# Minibinder mutations against a HicB family antitoxin

The target was a type II toxin-antitoxin system HicB family antitoxin from a Betaproteobacteria bacterium.

Target sequence: MTFFVEGLSRHHEPETQVRRIGEYQTVAEAIAVAQRTVDEFLRRERKPGMDAKALFSHYQAHGEYPFIFRDDDKTINVPGFNHAHYAMIRAAELCGGKK

Starting binder sequence: NKDEKKEEKKEELKLIRKAFKQDIKNIKDFLDRYKKFVKKVSKKAEKKPSPESFKRAERLAKSIERYKPVLDNQKKEMKRFEKIFSLNQ

The two are predicted to dock like this:
């Protein structure tokens, strides 16, 4: 059983809006990759003084949305990961961190 | 003060709902635009047939089919989070 992760970048040209990020043997690996995709954007795009609301809004407008699928022709709901919820939590953590 | 705590929970629920509604709109807007793009690719493949152009058109059509359930899932996730917040009040 194989899981794959695709990233949706809706601000891109259609040819590059959807990309295959990778294929993994476990859902845990797929979740970790999806989380990393969101984390990389948030860390890269956060500027000093940016609050969590601004960072999350920036992600919604310009970020890559990872989705996890099982088998190429089937969509699954993966318990334990939702990109919108994860990005809200991580944006708050990054902006409320010490420094 | 229980009144302040109740108002904070209402505001947090409002933010979660707003975020999911925007996410659902963003995904719907993507699907609407991507379908138009896939139609263009399919028409080009019909005008200049090749194994590569047909395979590309087929892959893009399968992508649309994968993302249709994603939209429904986000609607369900919004309702799930709303319910969780209501029960924890």
């Amino acid at each position: 059983m194989t899981f794959f992760v695709e990233g949706l970048s809706r601000h891109h040209e259609p040819e590059t809006q959807v990309r295959r990020i990778g294929e993994y043997q476990t859902v845990a690996e797929a979740i970790a990759v999806a989380q990393r995709t969101v984390d990389e954007f948030l860390r890269r795009e956060r500027k000093p003084g940016m609050d969590a609301k601004a960072l999350f809004s920036h992600y919604q407008a310009h970020g890559e949305y990872p989705f996890i699928f099982r088998d190429d022709d089937k969509t699954i709901n993966v318990p334990g990961f939702n990109h919108a919820h994860y990005a809200m939590i991580r944006a708050a953590e990054l902006c409320g961190g010490k420094k | 003060n229980k009144d302040e705590k109740k108002e904070e929970k209402k505001e947090e629920l409002k933010l979660i709902r707003k975020a999911f509604k925007q996410d659902i709109k963003n995904i719907k807007d993507f699907l609407d635009r991507y379908k138009k793009f896939v139609k263009k690719v399919s028409k080009k493949a019909e005008k200049k047939p090749s194994p590569e152009s047909f395979k590309r058109a087929e892959r893009l059509a399968k992508s649309i089919e994968r993302y249709k359930p994603v939209l429904d899932n986000q609607k369900k996730e919004m309702k799930r989070f709303e319910k969780i917040f209501s029960l924890n009040q």

All structures were computed, and each mutation's effect on binding was predicted rather than measured.

## 1. Asn26 to Phe

For this binder, Asn26 to Phe was predicted to be binding-neutral. In the template, initially the starting design, this first-helix asparagine lay against target Arg10 and hydrogen-bonded to target Tyr65 and the Gln60 backbone. Phenylalanine gave up those bonds but rested against target Leu8, Arg10 and Tyr65, so nonpolar contact may have compensated. The mutation was not kept.

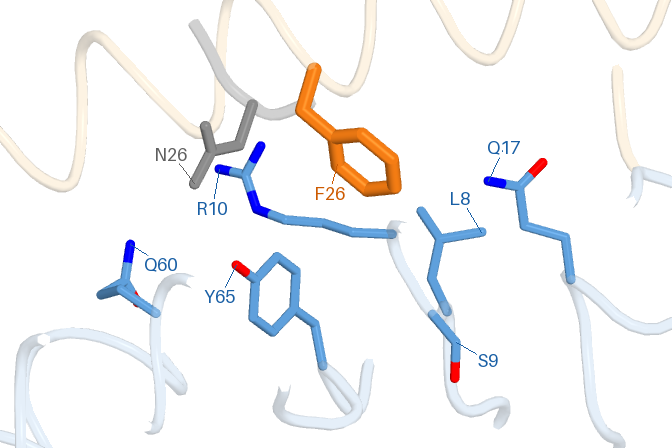
Asn26 to Phe near target Leu8, Arg10, Gln60 and Tyr65, with the old side chain gray, the new one orange and target residues blue. In every panel, a dashed line is a polar contact in that particular model; the text goes by what most predictions agree on, which may be fewer bonds.

## 2. Phe20 to Tyr

As far as binding the target went, Phe20 to Tyr was computed to be neutral. This first-helix ring exchanged contact with target Asn82 for contact with Met88. The site apparently accommodated an added hydroxyl without rewarding it, and the template kept Phe20.

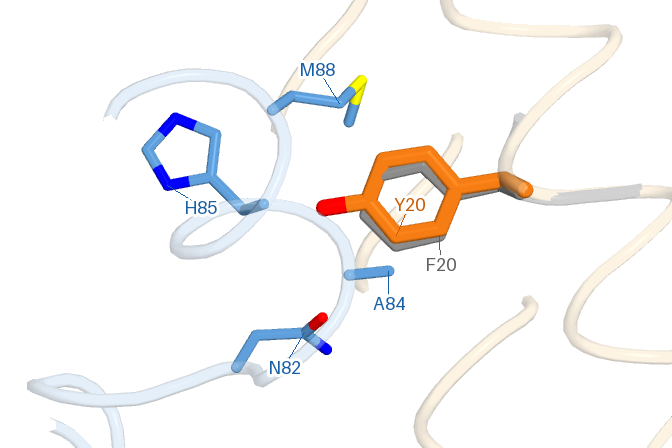
Phe20 to Tyr beside target Asn82, Ala84, His85 and Met88.

## 3. Phe37 to Gln

In the Phe37 to Gln mutant, the binder's predicted hold on the target was weaker. The first-helix phenylalanine had covered Pro14 and Glu15 in a target loop, whereas glutamine retained only Pro14. A flexible polar side chain was probably a poorer partner for the proline ring than a broad aromatic face. Phe37 stayed.

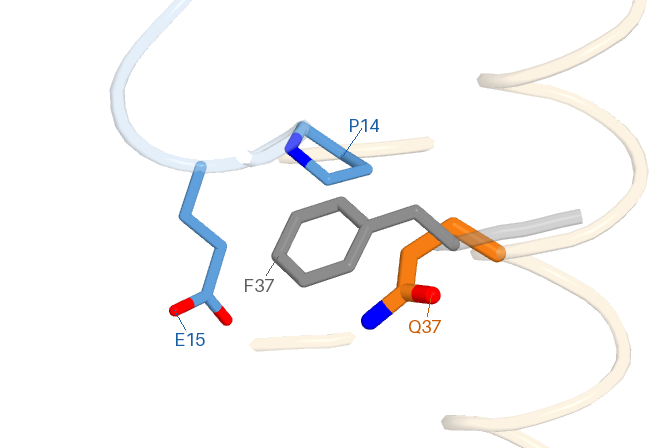
Phe37 to Gln next to target Pro14 and Glu15.

## 4. Glu77 to Trp

The modelled complex with the Glu77 to Trp mutant bound about as tightly as the template's. On the binder's second helix, glutamate had only grazed target Asn77 and Asn82, while tryptophan spread over target Pro79, Phe81, Asn82 and His85. Elsewhere, binder Phe20 changed partners and binder Asn26 lost its bond to the target Gln60 backbone, possibly offsetting the added contact. The mutation was dropped.

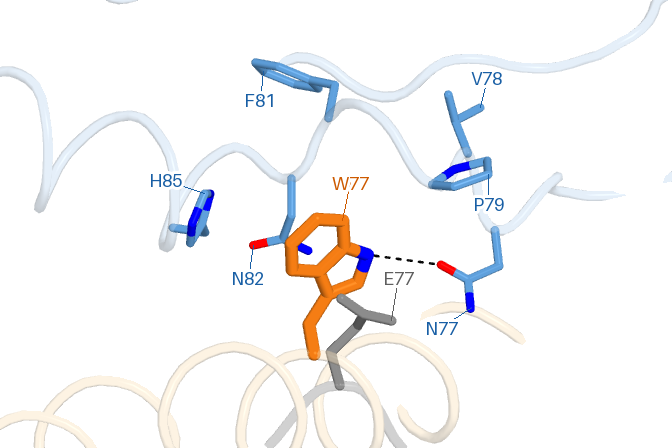
Binder Glu77 to Trp among target Asn77, Pro79, Phe81, Asn82 and His85.

## 5. Ile27 to Leu

Ile27 to Leu likely left complex formation unaffected, according to the prediction. Both side chains reached from the first helix to Phe67 on a target strand. They share size and hydrophobicity, which seemed to matter more here than their branching. Ile27 was retained.

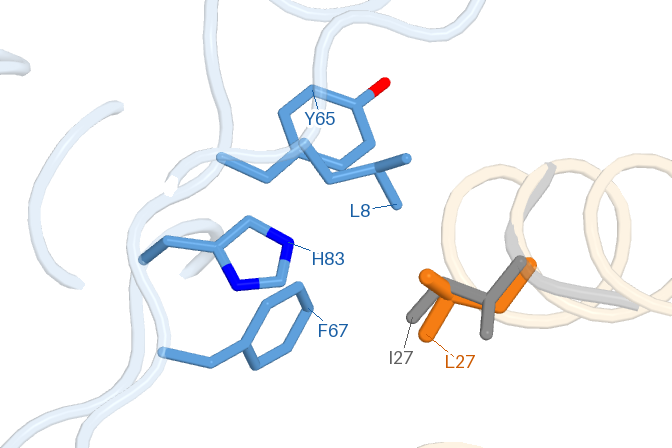
Ile27 to Leu near target Leu8, Tyr65, Phe67 and His83.

## 6. Tyr67 to His

For this binder, Tyr67 to His had no appreciable effect on computed binding. The second-helix tyrosine hydrogen-bonded to target Glu6 and lay against target Val18, Phe67 and Phe69. Histidine preserved the bond and traded Phe67 for target Leu8. Either ring could apparently serve both the carboxylate and its nonpolar surroundings. The template kept Tyr67.

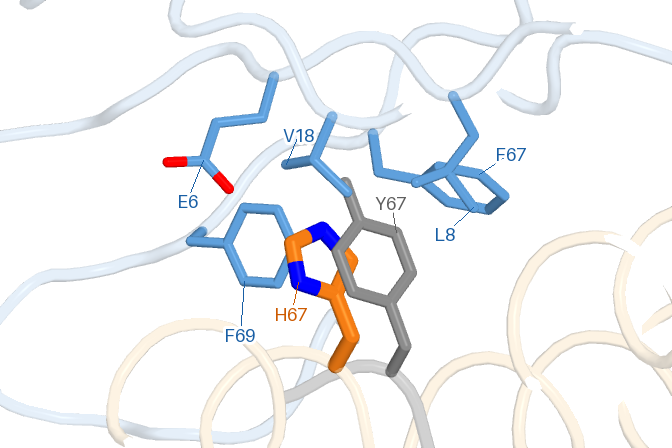
Binder Tyr67 to His facing target Glu6, Leu8, Val18, Phe67 and Phe69.

## 7. Asp23 to His

In terms of predicted binding, Asp23 to His was neutral. The first-helix aspartate hydrogen-bonded to target His83 and sat against it and Ala84. Histidine kept that bond, added one to target Gln60 and reached target Tyr65, while binder Ala19 and Gln22 lost some contact. A negative charge therefore seemed dispensable here, but the mutation was not adopted.

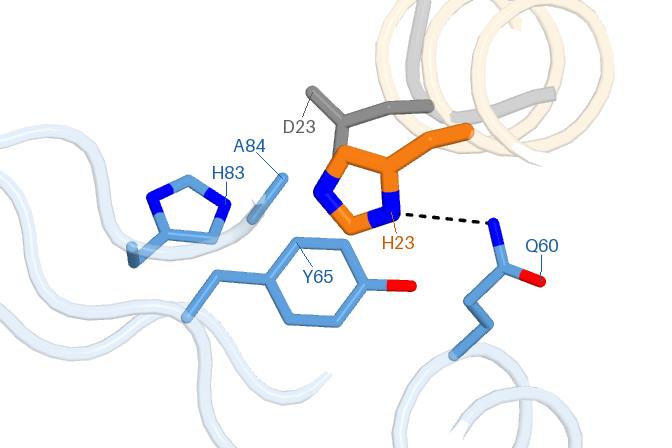
Asp23 to His among target Gln60, Tyr65, His83 and Ala84.

## 8. Asn26 to Arg

The Asn26 to Arg mutant was expected to hold the target more weakly than the template did. Arginine preserved asparagine's hydrogen bonds and added others to the backbone of target Leu8 and Gly63. However, it also brought a positive charge close to target Arg10. That repulsion, absent with asparagine or phenylalanine, may have outweighed the new bonds. Asn26 stayed.

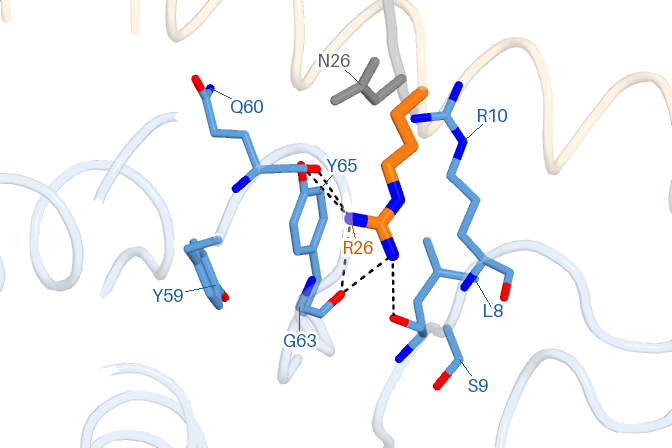
Asn26 to Arg near target Leu8, Arg10, Gln60, Gly63 and Tyr65.

## 9. Ala19 to Tyr

The Ala19 to Tyr mutant was predicted to bind about as tightly as the template. Like the first-helix alanine, tyrosine touched target Phe56 and Met88 and made a backbone hydrogen bond to target Gln60. The much larger side chain found no new partner, which may explain the lack of gain. It was not carried forward.

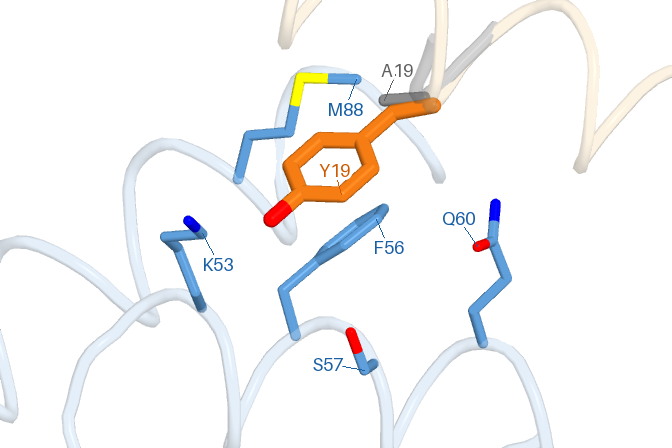
Ala19 to Tyr alongside target Phe56, Gln60 and Met88.

## 10. Tyr34 to His

Tyr34 to His likely favored complex formation, going by the prediction. The first-helix tyrosine had only brushed target Pro14, Gln17 and Val18, and histidine merely skimmed Pro14 and Gln17, so its own contacts did not explain the gain. On the second helix, binder Arg59 gained a salt bridge to target Glu15, Val70 and Asn73 reached target Ile76, and Arg66 lost a backbone bond to target Thr75. The smaller ring may have let the binder settle differently. This mutant became the template.

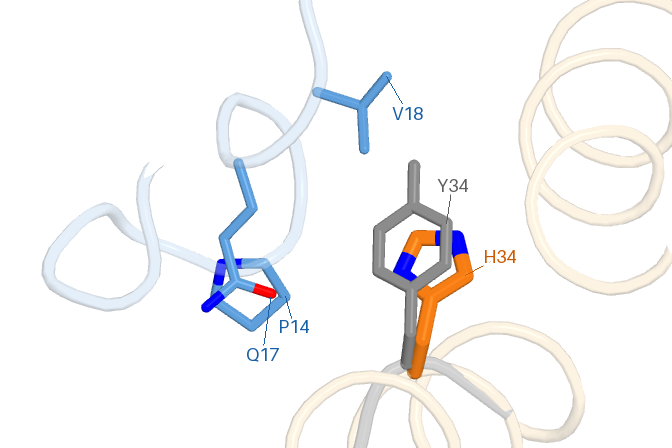
Tyr34 to His near target Pro14, Gln17 and Val18.

## 11. Asp23 to Glu

For this binder, now carrying His34, Asp23 to Glu was computed to hinder binding. Glutamate kept the bond to target His83, added one to target Gln60 and touched target Tyr65, while binder Asn73 and Phe81 lost contact with target Ile76 and Asn82, respectively. Histidine had made similar local gains without penalty, so the contacts offered no clear explanation. Asp23 remained.

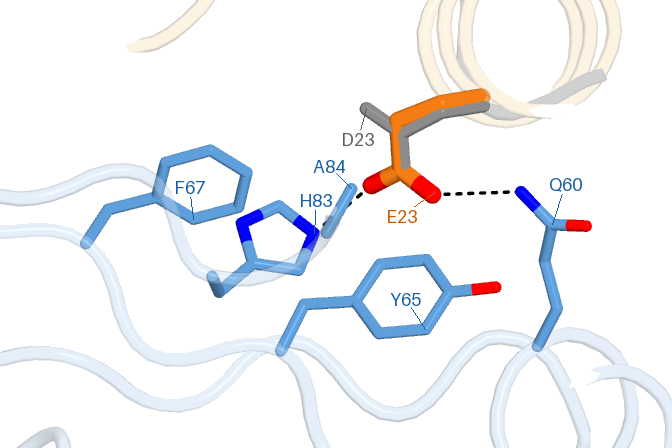
Asp23 to Glu among target Gln60, Tyr65, His83 and Ala84.

## 12. Phe37 to Val

Where predicted binding was concerned, Phe37 to Val was detrimental. In this template, phenylalanine rested on target Pro14. Valine did too, but the salt bridge between binder Arg59 and target Glu15 disappeared. Taken with the glutamine mutant, this suggested that the site preferred a large ring and that hydrophobicity alone was insufficient. The mutation was discarded.

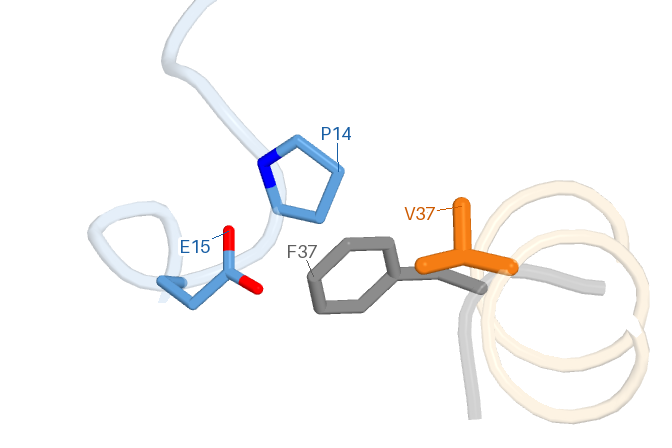
Phe37 to Val next to target Pro14 and Glu15.

## 13. Asn26 to Phe

With Asn26 to Phe on the His34 template, the binder's modelled hold on the target was essentially unchanged. Asparagine's hydrogen bonds, here to target Arg10 and Tyr65, again gave way to ring contacts with target Leu8, Arg10 and Tyr65. The exchange appeared even in both backgrounds, and Asn26 was kept.

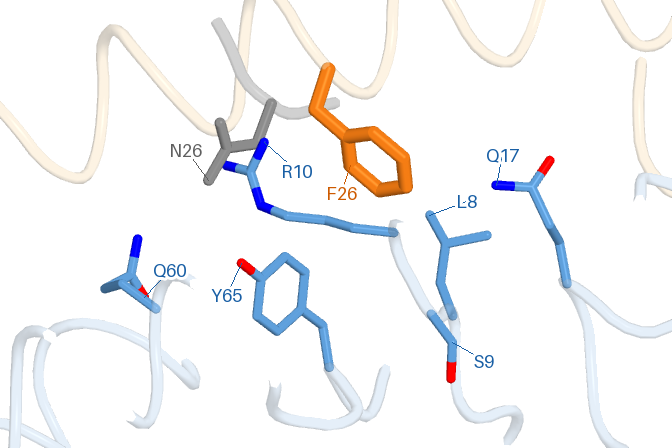
Asn26 to Phe near target Leu8, Arg10, Gln60 and Tyr65.

## 14. Glu12 to Asp

The Glu12 to Asp mutant formed a complex predicted to be about as tight as the template's. Glutamate, early in the first helix, had no lasting target contact, whereas aspartate formed a salt bridge with target Lys99. An ion pair with a terminal residue is probably exposed and mobile, and so worth little. Glu12 stayed.

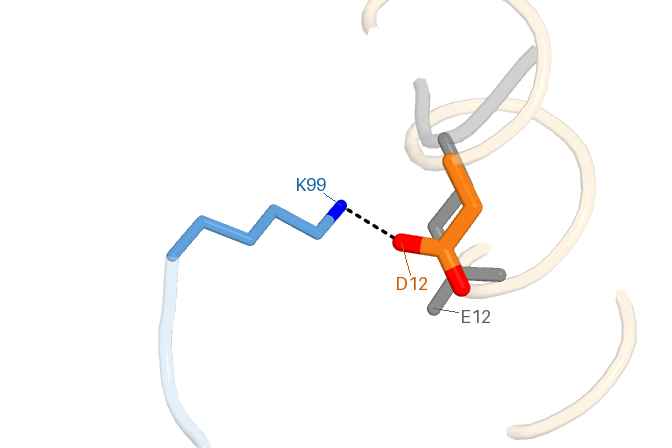
Glu12 to Asp near target Lys99.

## 15. Asn1 to Ser

Asn1 to Ser was expected to leave complex formation unaffected. Neither residue engaged the target consistently from the binder's N-terminus, so there was presumably little to gain or lose. The template was left as it was.

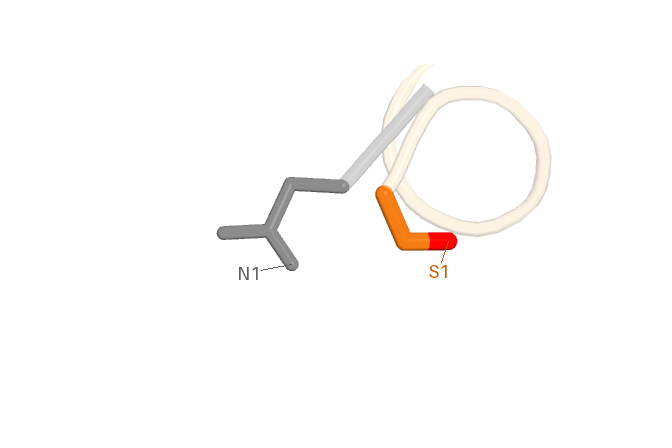
Asn1 to Ser, with no target residue close enough to be drawn.

## 16. Ser63 to Ile

For this binder, Ser63 to Ile was predicted to help binding. The second-helix serine had scarcely reached Val18 on a target strand, while isoleucine settled against it. Replacing a small polar group with a larger hydrophobic one probably buried the valine better, beside the contacts from binder Phe30 and Tyr67. Binder Asn26 lost its bond to target Arg10 and Val70 left target Ile76, but the mutant still became the template.

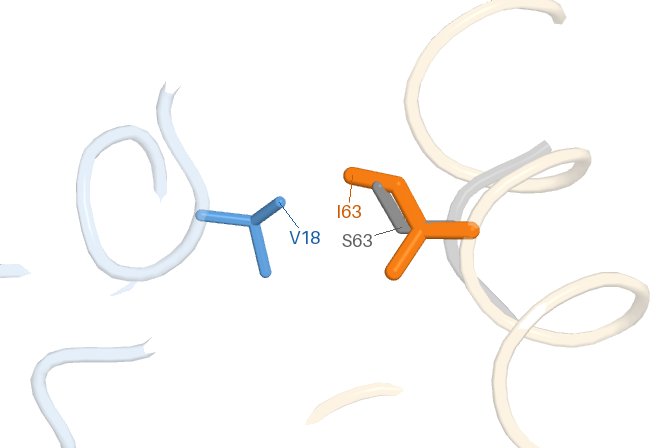
Ser63 to Ile beside target Val18.

## The resulting design

The best design carried Tyr34 to His and Ser63 to Ile. It was predicted to bind better than the starting design, with a confidently modelled interface.

Final binder sequence: NKDEKKEEKKEELKLIRKAFKQDIKNIKDFLDRHKKFVKKVSKKAEKKPSPESFKRAERLAKIIERYKPVLDNQKKEMKRFEKIFSLNQ

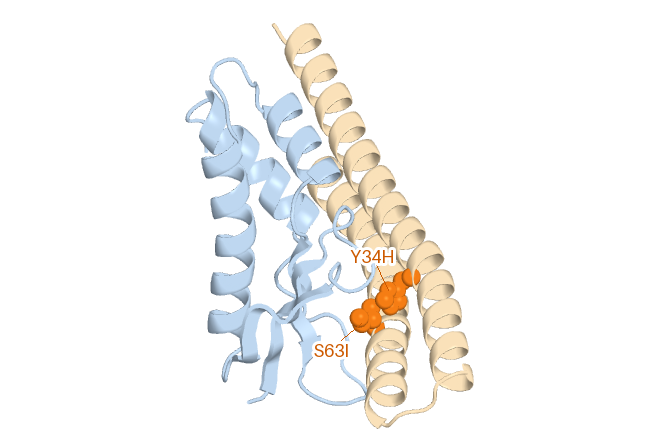
The whole final complex, with the target pale blue, the binder pale orange and the side chains that differ from the start as orange spheres.

## What the target wants from a binder

The predictions favored hydrophobic cover for target Phe4, Leu8, Val18, Phe67 and Phe69, supplied by binder Ile27, Phe30, Ile63, Tyr67, Val70 and the long side chain of Arg66. Leucine also served at binder position 27 and histidine at 67, and isoleucine outdid serine at 63. Beside the target's Pro14 loop, the predictions preferred phenylalanine at binder position 37 and histidine over tyrosine at 34.

Polar contacts bordered this patch. Binder Arg66 and Tyr67 engaged target Glu6, and binder Arg56 and Arg59 paired with target Glu15, although these arginines were never varied. Binder position 23 accepted aspartate or histidine as a partner for target His83, and position 26 accepted asparagine or phenylalanine.

The predictions argued against a positive charge at binder position 26 near target Arg10, glutamate at 23, and glutamine or valine at 37. Larger side chains at binder positions 19 and 77 and a peripheral salt bridge from position 12 brought no computed benefit, so added bulk or contact alone was an unreliable guide.